Designing a minibinder against a bacteriocin immunity protein

The target was a bacteriocin immunity protein from Eubacteriales.

Target sequence: MNNSTWKSDPRLHAMDASKIALLASFADELASTPENERMRAFLNLNQKLQKESISFSADEKELLFDVLCESLSPPERQKAEMIRRLAGRLR

Starting binder sequence: KKSYIFAFFYLIYLAETGEAAEEAAEEAEEEGSEEERIFKAFYFALKKKGHPDAAEELLKIYSNL

All structures and outcomes here were computed rather than measured, and real binding may differ.

1. The predicted change in binding for I38V with Y62E was negligible. The shorter valine kept target M39 but no longer reached target F42, while binder position 62 gave up only a glancing contact with target K79. Only mutants that improved on the best design so far were carried forward, so the starting binder remained.

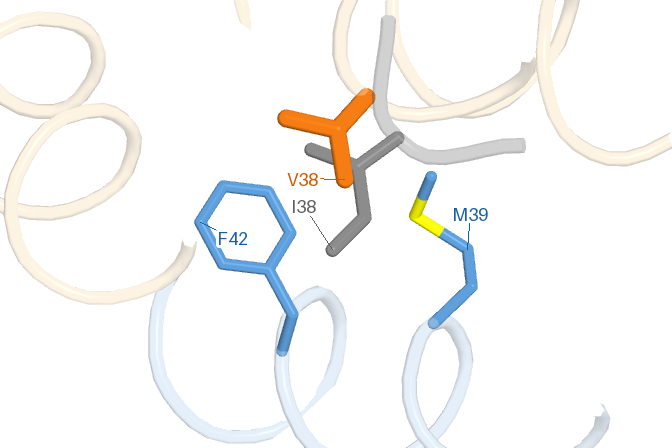
I38V near target M39 and F42, with the old side chain gray, the new one orange and target residues blue. Here and below, any dashes link polar atoms that lie close in one sampled model; the text follows the consensus of the predictions, so the two can differ.

2. The E35R form of the binder was predicted to grip the target less tightly. This reversed a charge on binder helix 3, but the glutamate had no stable target partner and the mutant could not be placed reliably, so contacts did not explain the loss.

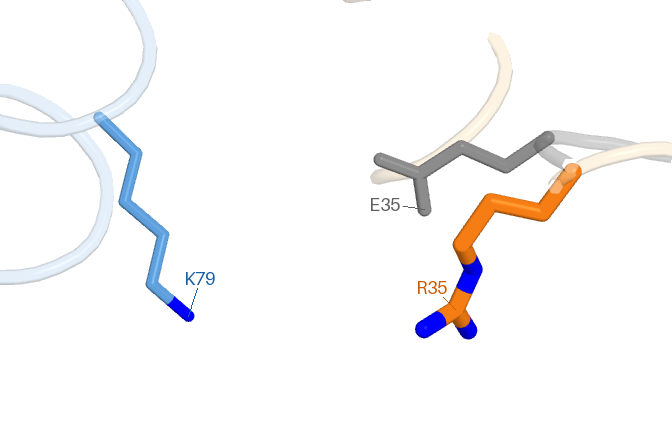
E35R near target K79.

3. With F6L and I61F, predicted binding improved, and both were kept. On binder helix 1, leucine retained target L72, E76 and A80 while releasing K79 and I83. On helix 4, the new ring lay against target Q78 as well as K79 and M82. Long polar side chains can offer a ring their carbon stems, though either mutation could have supplied the gain.

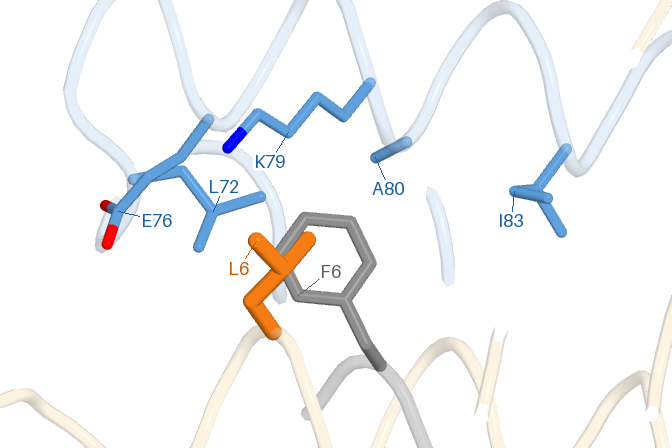
F6L among target L72, E76, K79, A80 and I83.

4. L6F, L11F, K40R and F61I rendered the modelled binder less sticky. Two of these undid the previous step, a plausible cause, and isoleucine at 61 held only target M82. Binder F11 traded target L30 for L45 and L49, while position 40 stayed out of contact.

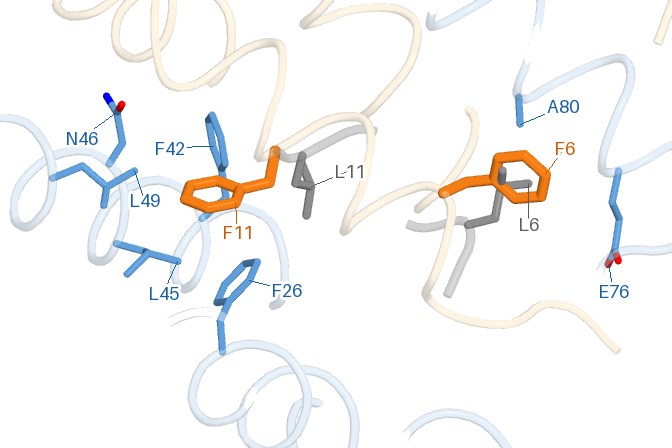
L11F and L6F with target F26, F42, L45, L49, E76 and A80.

5. Against the best design so far, the Y4I mutant lost on predicted affinity. The tyrosine had hydrogen-bonded to target W6 and the backbone of N3, and rested against A27, L30 and A31. Isoleucine kept only target L30, suggesting that the ring's reach and its hydroxyl mattered.

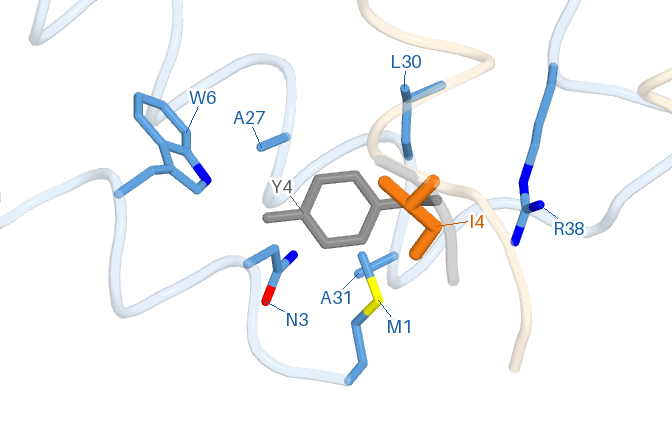
Y4I with target N3, W6, A27, L30 and A31.

6. L6V, F8M, E29D and E57M together appeared severely detrimental to predicted binding. Beforehand, binder L6 and F8 had packed against the target, E57 had paired with target R85, and loop residue E29 with target R40. No dependable arrangement emerged for the mutant, so the damage could not be apportioned.

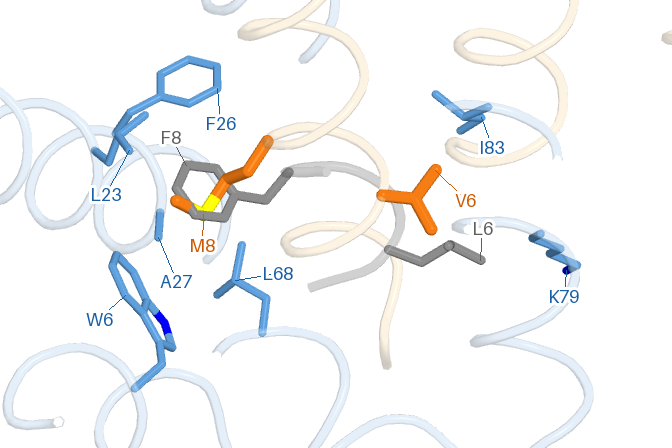
F8M and L6V with target W6, L23, F26, L68, K79 and I83.

7. The computed effect of F8L with L14I was a decrease in binding. Binder F8 had filled a hydrophobic pocket of target W6, L23, F26, A27, L30 and L68, where leucine reached only W6 and L68. Binder position 14 also loosened against target F42, so either change could have been responsible.

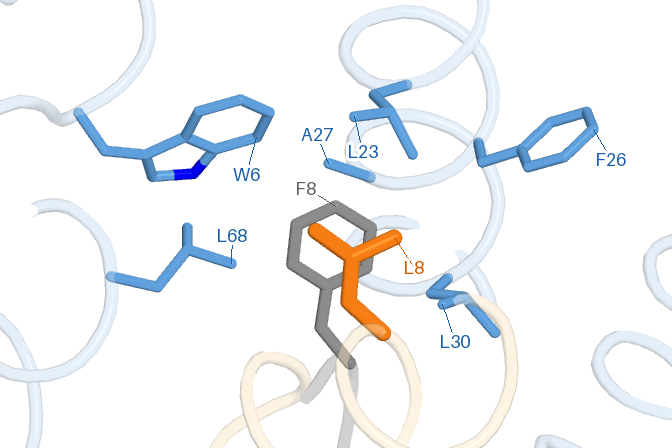
F8L among target W6, L23, F26, A27, L30 and L68.

8. The binder carrying I12F and E16R was expected to hold the target far less tightly. Binder I12 had touched target L23, and E16 had formed a salt bridge with target K61. Crowding by the ring or repulsion between positive charges was plausible, but the mutant complex was too uncertain to tell.

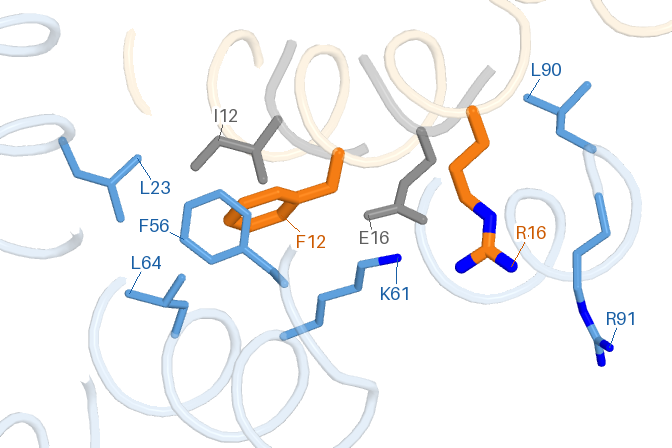
E16R and I12F with target L23, F56, K61, L64 and R91.

9. With T17V and A25K, predicted binding deteriorated. Valine preserved the contact with target L90. On binder helix 2, alanine had sat against target M39 and L43, whereas lysine kept only L43, perhaps because a charged side chain suited this oily patch poorly.

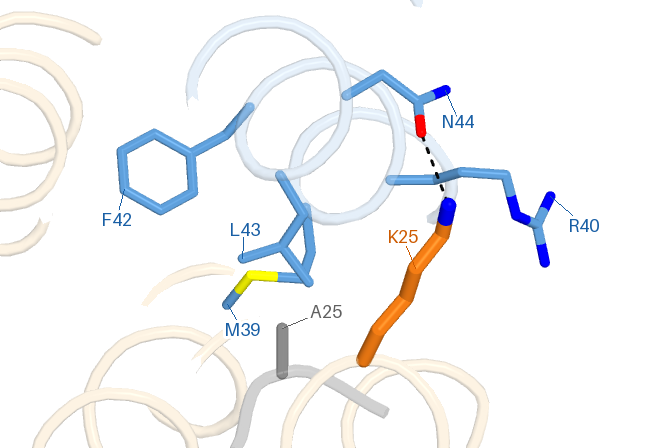
A25K near target M39, F42 and L43.

10. F9I, L11F and L65N made the binder stickier in the prediction, and all were kept. Binder I9 retained target F65, L68 and A80 but released I83 and R84. Binder F11 added target R38 and M39 to F26, L30 and F42, while the terminal asparagine left target K79 and only brushed Q78. L11F had also been in the losing mutant 4, with different contacts, so its value may have depended on its neighbors.

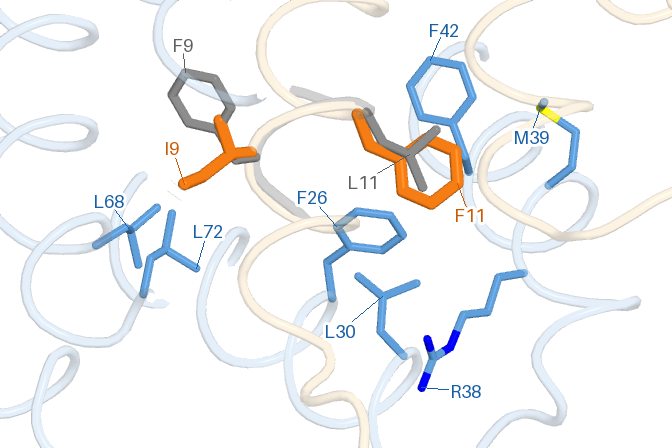
F9I and L11F with target F26, L30, R38, M39, F42 and L68.

11. The mutant combining Y4I, L6Q, L14R and L58V lost heavily on predicted affinity. Binder position 4 again lost its hydrogen bond to target W6, glutamine at 6 let go of target L72 and A80, and arginine at 14 only grazed target M39 and F42. Valine at 58 still met target L86. Polar groups at two hydrophobic positions probably compounded the cost of Y4I.

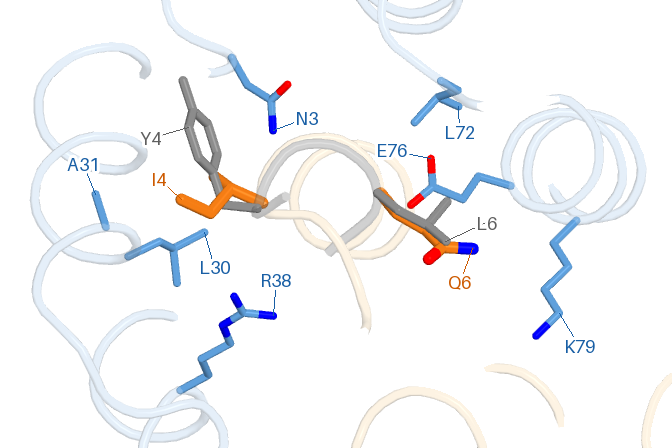
Y4I and L6Q with target L30, A31, L72 and E76.

12. L14V appeared harmful to modelled binding. Valine still touched target F42 and added L90, but binder L6 lost target L72 and E76, and binder F11 lost target R38. A side chain branched close to the backbone may have changed how helix 1 sat.

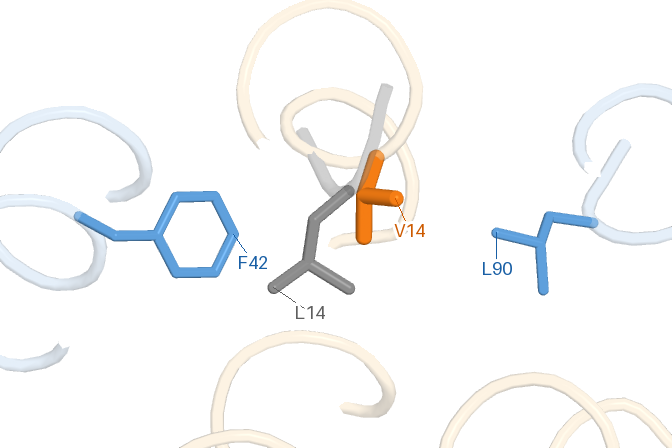
L14V with target F42 and L90.

13. The predicted result of E19S with F61M was weaker binding. Serine preserved the hydrogen bond to target Q50, which came from the binder's backbone. Methionine kept target M82 but lost Q78 and K79, as isoleucine had in mutant 4, suggesting that a ring served position 61 better.

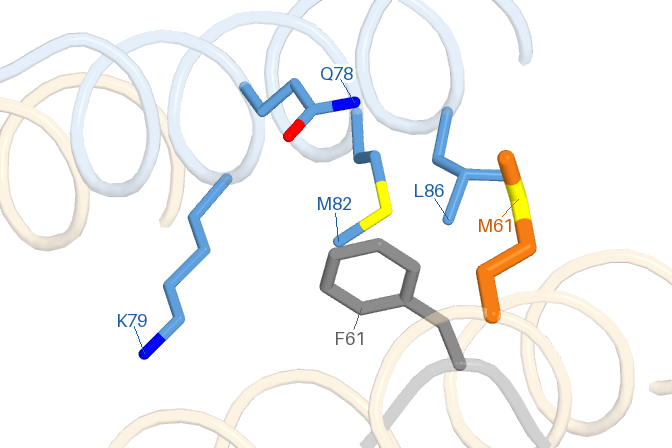
F61M with target Q78, K79 and M82.

14. The H51M form was predicted to grip about as tightly as the best design so far, and was not kept. This loop position still lay against target R89 and L90 but lost its hydrogen bond to the R89 backbone, which therefore seemed dispensable.

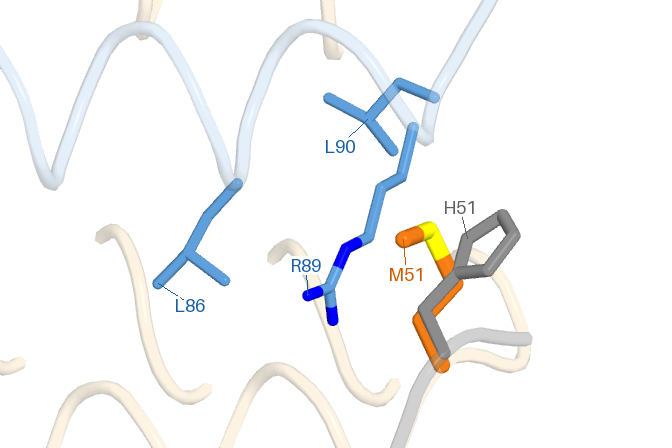
H51M near target L86, R89 and L90.

15. With F8L alone, computed binding improved, and the mutation was kept. Leucine now reached target F26 and L30 as well as W6 and L68, while binder I12 picked up target L23, which the ring had covered. The loss in mutant 7 might thus have come from L14I, or from the different neighbors then at binder positions 9 and 11.

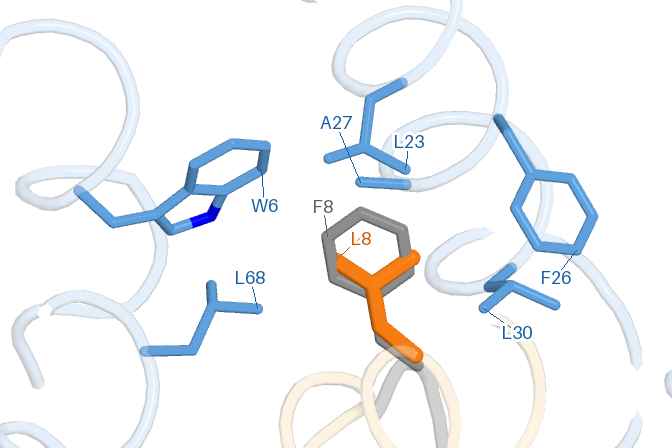
F8L among target W6, L23, F26, A27, L30 and L68.

16. E34K, E57M and F61A left the modelled binder far less sticky. Salt bridges from binder E34 to target R38 and from binder E57 to target R85 both vanished, and alanine at 61 could not reach target Q78 or K79. Each loss could have contributed.

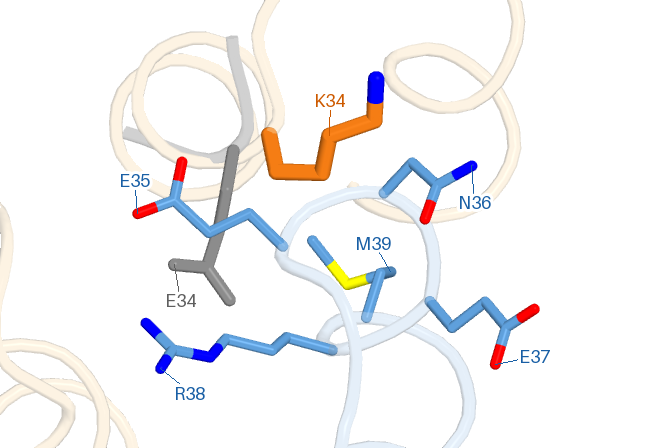
E34K near target E35, R38 and M39.

17. Against the best design so far, the mutant with T17F, A25I, I38F and H51M won on predicted affinity, and all four were kept. Binder I25 added target F42 to M39 and L43, and F38 exchanged a faint contact with target M39 for packing against I83. Binder F17 and M51 both met target L90. Fuller hydrophobic coverage probably helped, though no single mutation could be credited, and H51M alone had been neutral.

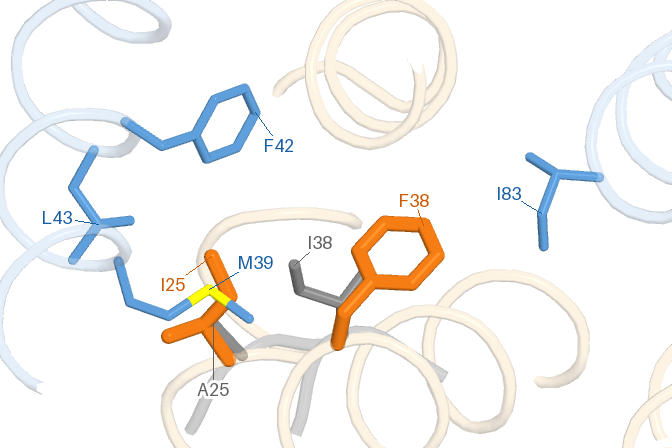
A25I and I38F with target M39, F42, L43 and I83.

18. R37P appeared detrimental to predicted binding. Proline kept target M39 but lost arginine's hydrogen bond to the backbone of target N36, and binder F11 shifted from target L30, R38 and M39 toward L45 and N46. Lacking a backbone amide hydrogen, proline may also have distorted binder helix 3.

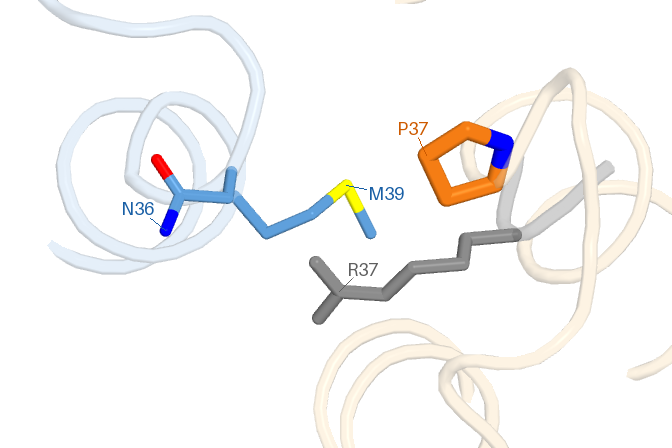
R37P with target N36 and M39.

19. The predicted change for L46I with E57I was a large decrease in binding. Although binder I46 gained target L90, isoleucine at 57 could not replace the glutamate's salt bridges to target R85 and R89. Every mutant that removed binder E57 fared far worse, which implicated its charge, though it was never changed alone.

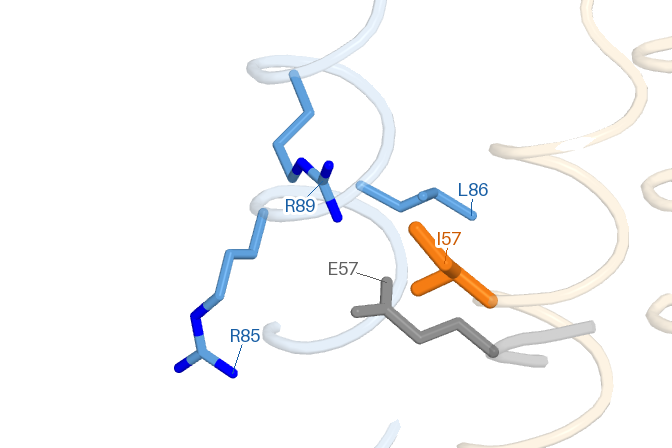
E57I with target R85, L86 and R89.

The best design overall was mutant 17, which carried F6L, F8L, F9I, L11F, T17F, A25I, I38F, H51M, I61F and L65N. Its interface was modelled with confidence, and it was predicted to bind far better than the starting binder.

Final binder sequence: KKSYILALIYFIYLAEFGEAAEEAIEEAEEEGSEEERFFKAFYFALKKKGMPDAAEELLKFYSNN

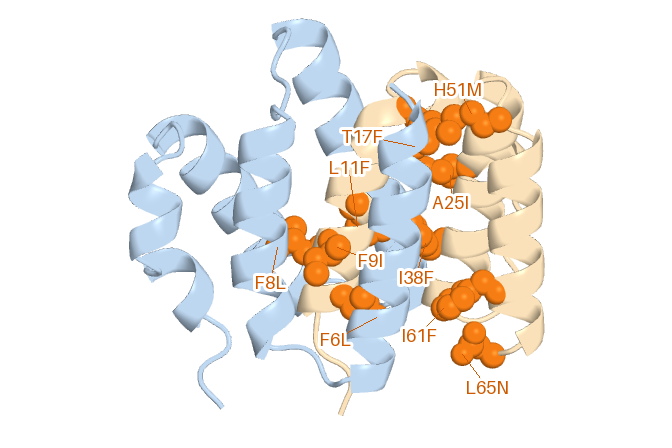
The final complex, with the target pale blue, the binder pale orange and side chains that differ from the start as orange spheres.

The predictions favored a largely hydrophobic face on binder helix 1. Y4 supplied hydrogen bonds to target N3 and W6, aliphatic side chains at 6, 8 and 9 covered the surface around target L68 and A80, and F11 and L14 met target F42. Bigger was not always better, since three phenylalanines on this helix gave way to leucine or isoleucine. Elsewhere, the favored combinations placed binder I25 on target M39, F42 and L43, binder F38 on target I83, binder F17 and M51 on target L90, and a ring at 61 across target Q78, K79 and M82.

Around this core, the predictions favored keeping binder glutamates 16, 34, 35 and 57, which in the final design paired with target K61, R38, K79, and both R85 and R89, respectively. They argued against reversing or removing those charges, putting polar side chains at binder positions 6, 14 or 25, or dropping the ring at 61, although most of that evidence came from combined mutations. Single mutations warned more directly against isoleucine at binder position 4, valine at 14, arginine at 35 and proline at 37.